A site that mixes hydrophobic side chains with charged and polar groups asks two things of a binder: it must cover the greasy surface, and it must leave the polar groups with partners or with access to water. The target here, an anti-sigma factor antagonist from the Bacteroidota/Chlorobiota group, offered such a site to a 91-residue helical minibinder.

Target sequence: MTQFLKIDNRDYLIITPGYKSIDASVSNEFKEKLINIIDEGNSYILIDLINVRYIDSIGLAGLISILKNTKDNGDIALSNLSETVKTYFRLTRMDRVFKLYNN

Starting binder: DDFYEFFKKAFNEEDQKALLKEVEKKLKNSDPKEVAKLKRLIKKMIKILYKFFKKFFSGDDEEEAEKILKKGDSVHRELQRLLQKLQKKNQ

The predicted pose of the binder on its target:
Amino acid sequence: MTQFLKIDNRDYLIITPGYKSIDASVSNEFKEKLINIIDEGNSYILIDLINVRYIDSIGLAGLISILKNTKDNGDIALSNLSETVKTYFRLTRMDRVFKLYNN
Amino acid sequence: DDFYEFFKKAFNEEDQKALLKEVEKKLKNSDPKEVAKLKRLIKKMIKILYKFFKKFFSGDDEEEAEKILKKGDSVHRELQRLLQKLQKKNQ
């Protein structure tokens, strides 16, 4: 069923990708799926990364591209990053680029 | 533009220096050569990301910006691998 989380008085649609890695093999598919969801009117999205253990450079570029598409009329937040990905984000300041949440 | 200023703030050099000091402190029981390597990889990756963001958000050259990040893929992978290794030892 469709789930939402209220963040800062906004309803974020929760999307939980089933991939263990967001990489070049799935990045285009994932990006297209999110763009379609945005085009359907869901401009506030929380991507629940509970299943994701690795994000390569192409996957990161895809996430940033989606963020750019929503910047003026939406937002992309991320949750449940693995400890390694979370630390990577902190050390590279991606924690300042994306809103990061724990469930 | 406020957008550009936001990303400049995210890549502030003084903030990076403080972060690298924290890394040294948290990993004081780790191999100093690996900690030094980690710090070099962090600095490289931040430079790559800064160049990417500057290009990606300054114009309509998304493909060119993505090439910048793709060129840094080996740094990206090595950084994540080393983080994973050092986190296991420090738990």

All structures and outcomes below were computed, and none was confirmed by experiment.

At the start, the binder's third helix lay against the target's Ile64, Leu91, Thr92 and Met94. Its fourth ran past the target's Ser57 and Tyr88, while acidic residues on its second met the target's Arg90, Arg93 and Arg96. Each round edited the current lead, initially this design, and was compared with it.

Round 1, L83F, was predicted to be tolerated, without benefit. The binder's Leu83, in helix 4, had touched the target's Thr87, Tyr88 and Leu91. The larger phenylalanine kept Thr87 and Leu91 but lost Tyr88, and it was not retained.

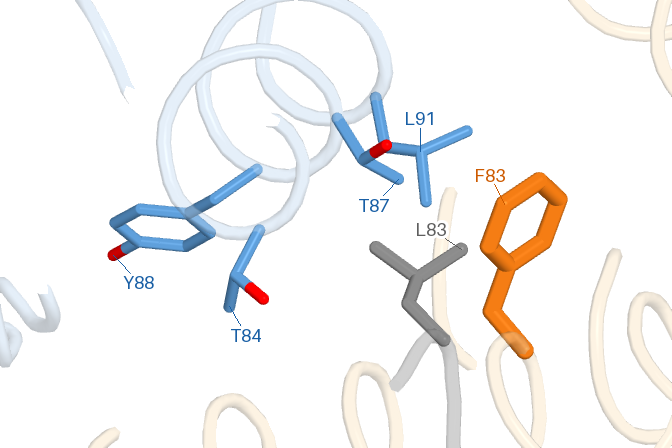
L83F beside the target's Thr87, Tyr88 and Leu91, with the old side chain gray, the new one orange and target residues blue. Dashes in these pictures mark polar contacts in a single prediction; the text counts only contacts that most of the models share.

Round 2, Q80N, was expected to enhance affinity and became the current lead. The shorter amide, also in helix 4, still rested on the target's Tyr54 and Tyr88 but gave up a hydrogen bond to the backbone of Ile55. The binder's Asp15 also lost its salt bridge to the target's Arg93. These losses do not explain the gain.

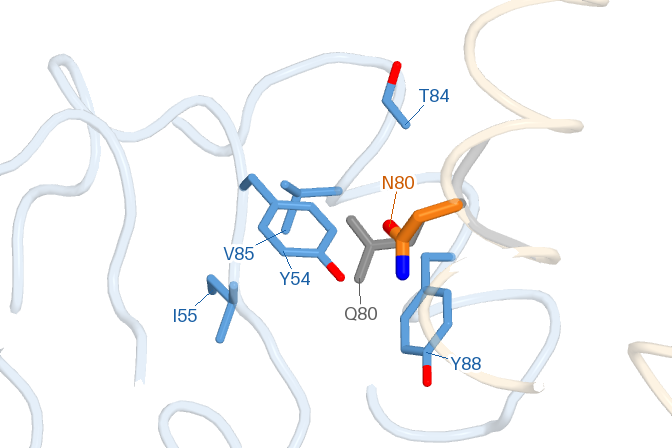
Q80N with the target's Tyr54, Ile55 and Tyr88.

With D1S in round 3, the modelled interaction hardly changed. The binder's first residue went from grazing the target's Lys71 to grazing Asp72, so its charge probably mattered little. The lead kept aspartate.

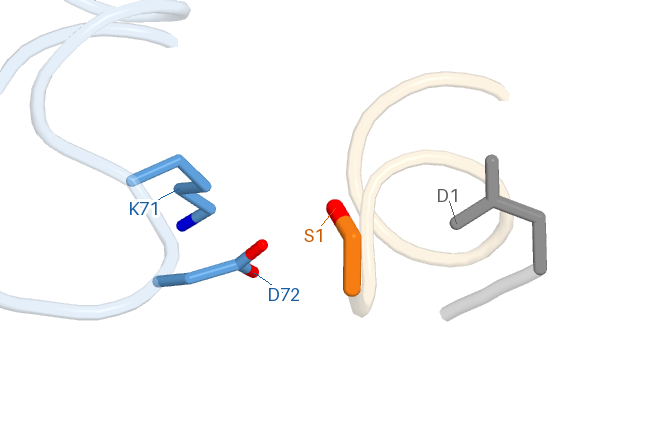
D1S near the target's Lys71 and Asp72, with the old binder laid onto the new pose.

Round 4, I46Q, performed on a par with the lead in silico and was set aside. Glutamine in helix 3 preserved isoleucine's contact with the target's Thr92, reached Arg93 and hydrogen-bonded to the backbone of Leu91. The new bond may only have repaid the cost of taking an amide out of water.

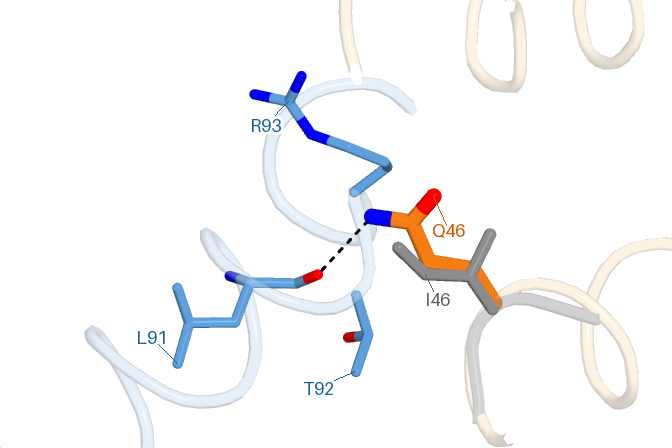
I46Q with the target's Leu91, Thr92 and Arg93.

Round 5, D73Q, was expected to reduce affinity and was dropped. The binder's Asp73, in helix 4, had hydrogen-bonded to the target's Ser57. Glutamine bonded to both Ser57 and the target's Asp56, and removed a negative charge near the latter. The contacts looked better, so they leave the loss unexplained.

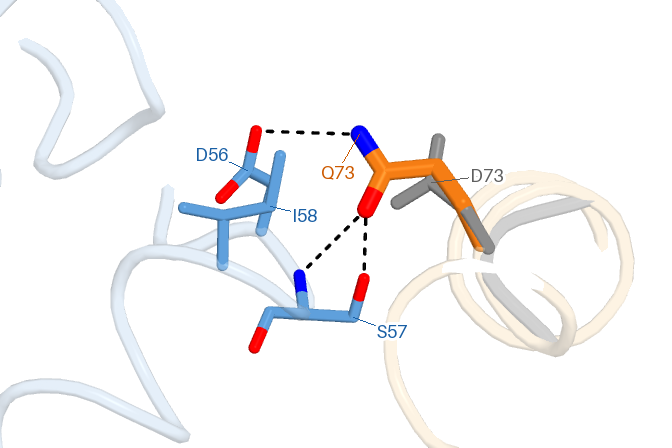
D73Q with the target's Asp56, Ser57 and Ile58.

In round 6, F7L left predicted affinity essentially unchanged. Neither phenylalanine nor leucine at this helix 1 position made lasting contact with the target, and the edit was not kept.

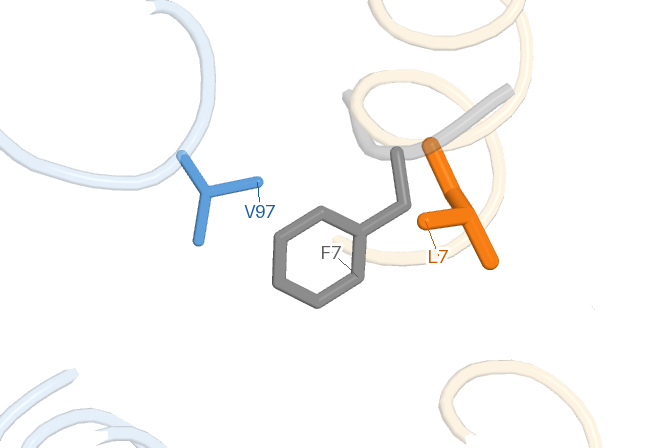
F7L and the target's Val97.

Round 7, L49K/F53Y/D73Y/L79H, was predicted to be severely damaging and was discarded. No reliable bound arrangement emerged. In the lead, the binder's Leu49 and Phe53 had together covered the target's Ile64, Thr92, Met94 and Val97, while Asp73 bonded to Ser57 and Leu79 leaned on Tyr88. Putting charged or polar groups on hydrophobic surface was plausibly costly, as was adding bulk at 73, but no single edit can be blamed.

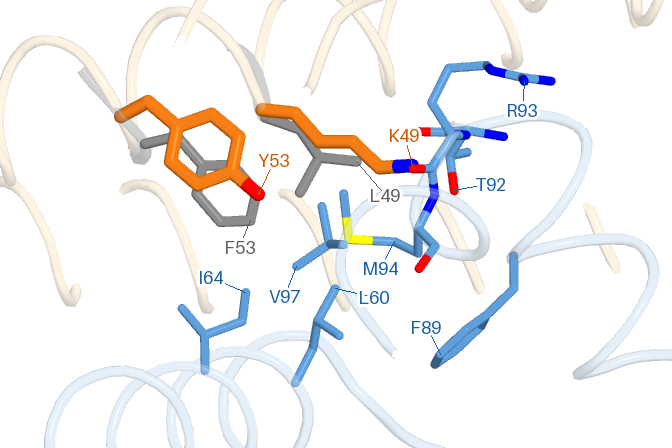
F53Y and L49K near the target's Ile64, Thr92, Met94 and Val97, with the variant laid onto the earlier design's pose.

Round 8, F7Y/I42L/L69T/K70I, underperformed badly in silico and was also abandoned. The binder's new Tyr7 reached the target's Met94 and Val97, and Leu42 maintained the contact with Leu91. In helix 4, Thr69 gained a backbone hydrogen bond to the target's Ser57 but lost Ala61, and Ile70 only brushed Ile58, where lysine had packed. Helix 3 also lost contacts with the target's Thr92 and Met94. This round alone could not separate the causes.

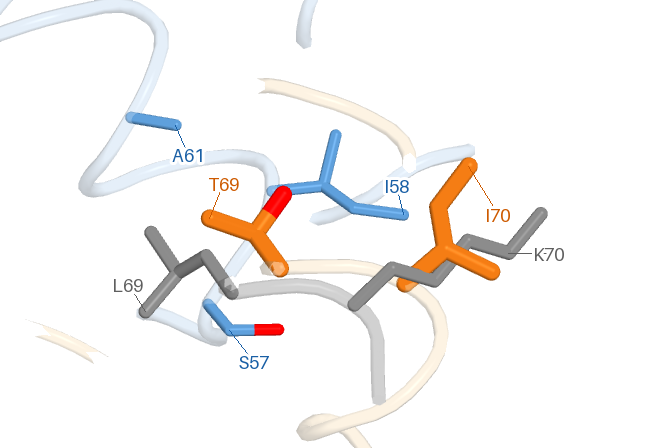
L69T and K70I with the target's Ser57, Ile58 and Ala61.

F7I, in round 9, was predicted to be neutral. Isoleucine just skimmed the target's Val97, apparently too lightly to matter, and phenylalanine stayed.

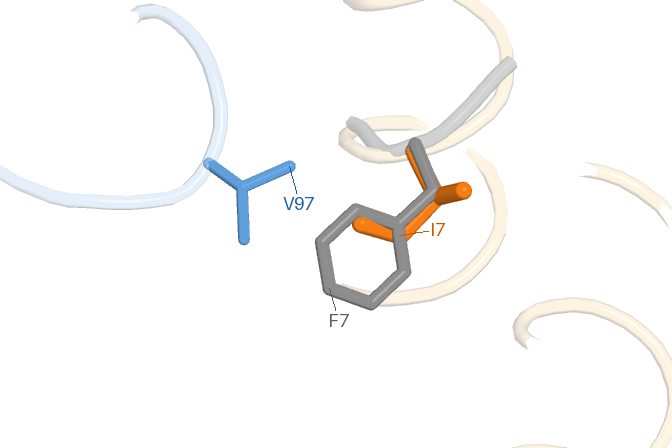
F7I and the target's Val97.

Round 10, H76M, made the modelled interaction much weaker and was rejected. The binder's His76, in helix 4, had hydrogen-bonded to the target's Tyr88 and the backbone of Ile55. Methionine still packed against the target's Asp56, Ser57 and Tyr88 but made neither bond. It probably covered polar groups without replacing the water it displaced.

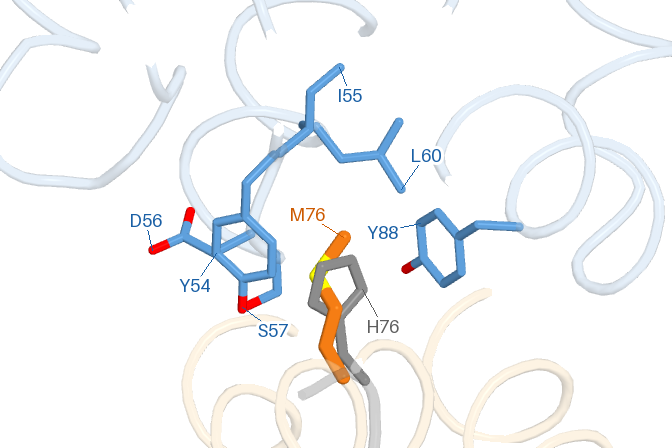
H76M among the target's Ile55, Asp56, Ser57 and Tyr88.

Round 11, L69T alone, was expected to reduce affinity sharply, so leucine remained. The binder's Leu69 had packed on the target's Ser57 and Ala61. Threonine touched Ala61 and made a backbone hydrogen bond to Ser57, but no longer packed on that serine, and the binder's Asp73 lost its own bond to it. Small and β-branched, threonine may have filled the space poorly and suited the helix less. This edit could by itself account for round 8, though it does not clear the others.

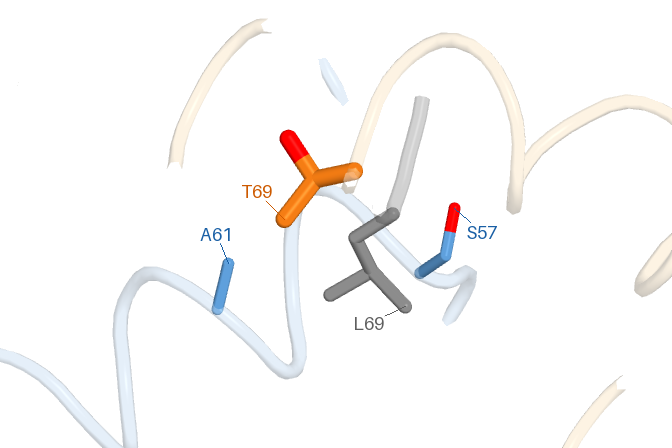
L69T with the target's Ser57 and Ala61.

Round 12, L83I, outperformed the current lead in silico and replaced it. Isoleucine retained the target's Thr87, Tyr88 and Leu91 and added Thr84. Since isoleucine is no larger than leucine, and the bulkier phenylalanine had gained nothing, shape seemed to matter more than size.

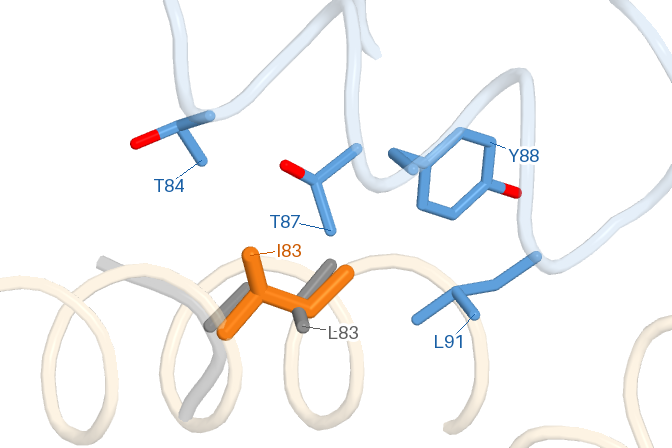
L83I with the target's Thr84, Thr87, Tyr88 and Leu91.

Round 13, F3E, was predicted to be tolerated but no better, and was not adopted. The binder's Phe3, in helix 1, had lain against the target's Lys71. Glutamate scarcely reached that lysine and formed no salt bridge, a reminder that nearby opposite charges need not pair.

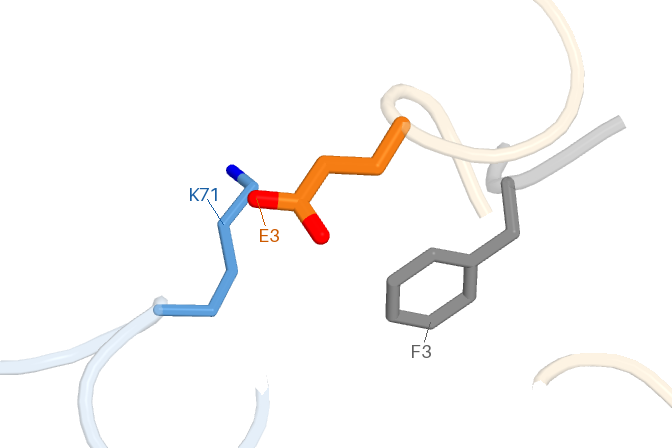
F3E and the target's Lys71.

After F7Y/A10L/K26E/F56L in round 14, the modelled interaction got stronger, and all these edits entered the lead. In helix 1, Tyr7 settled on the target's Val97, and Leu10 packed on Arg96, which alanine had only grazed. In helix 2, Glu26 formed a salt bridge with the target's Arg90, whereas lysine had carried a like charge and made no stable contact. In helix 3, Leu56 kept the target's Ile64 and Lys68 but lost Ser65 and a backbone hydrogen bond to Lys68. Nearby, the binder's Asp60 paired with the target's Lys68 as the binder's Glu62 switched to Lys31. Better coverage and charge pairing may both have helped, but no edit was isolated.

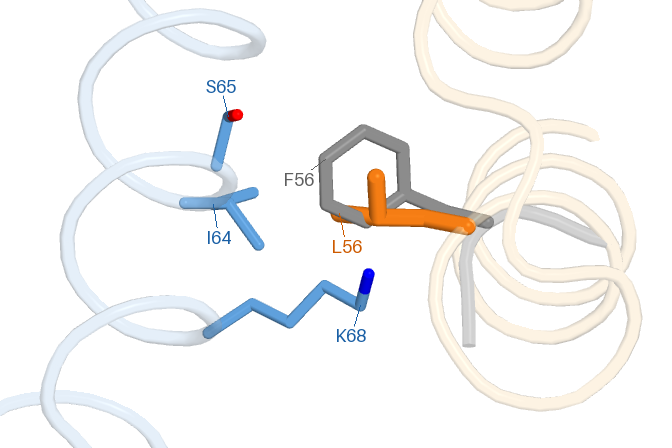
F56L with the target's Ile64, Ser65 and Lys68.

Round 15, H76F, was predicted to be highly damaging, and histidine stayed. Phenylalanine packed more widely, across the target's Tyr54, Ile55, Asp56, Ser57 and Tyr88, yet lacked histidine's hydrogen bonds. Together with the methionine result, this suggested that filling the space could not substitute for satisfying its polar groups.

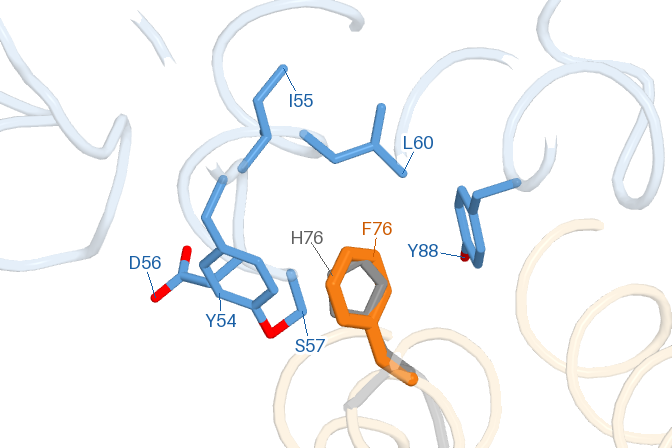
H76F among the target's Tyr54, Ile55, Asp56, Ser57 and Tyr88.

Round 16, Q84K, had no appreciable effect on predicted affinity and was not kept. Both side chains at this helix 4 position only brushed the target's Thr84, and the added charge found no partner.

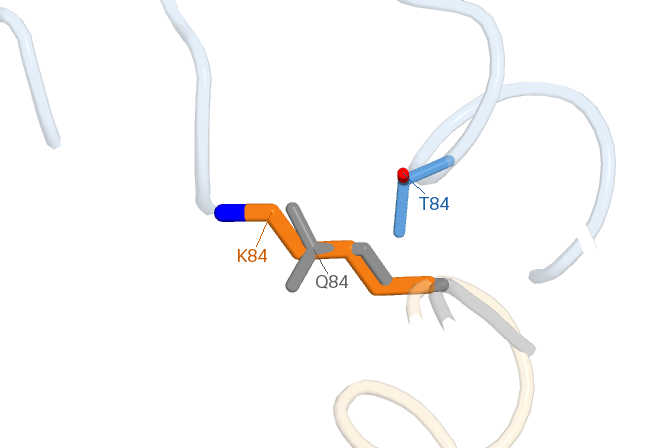
Q84K and the target's Thr84.

The best design overall was the lead from round 14, carrying F7Y/A10L/K26E/F56L/Q80N/L83I. It far outperformed the starting binder in silico, with a confidently predicted interface.

Final binder: DDFYEFYKKLFNEEDQKALLKEVEKELKNSDPKEVAKLKRLIKKMIKILYKFFKKLFSGDDEEEAEKILKKGDSVHRELNRLIQKLQKKNQ

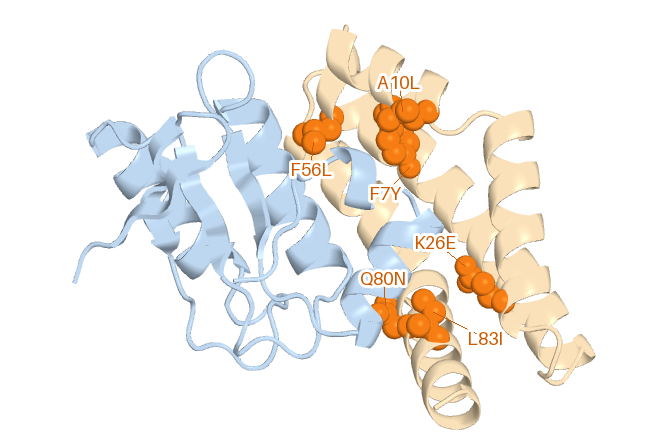
The whole final complex, with the target pale blue, the binder pale orange and side chains that differ from the start as orange spheres.

Against this target, the predictions favor a precisely fitted fourth helix. They call for histidine at binder position 76, bonding to the target's Ile55 backbone and Tyr88, and for leucine at 69, against Ser57 and Ala61. They also prefer aspartate to glutamine at 73, asparagine to glutamine at 80, and isoleucine to leucine or phenylalanine at 83.

Elsewhere, with evidence only from combined edits, they favor hydrophobic side chains at binder positions 49 and 53 over the target's Met94 and its neighbours, and the set of Tyr7, Leu10, Glu26 and Leu56, with the glutamate facing the target's Arg90. Binder positions 1, 3, 46 and 84 were indifferent to the replacements tried. The predictions argue most clearly against a nonpolar side chain at 76, threonine at 69, and making the hydrophobic face more polar at several positions at once.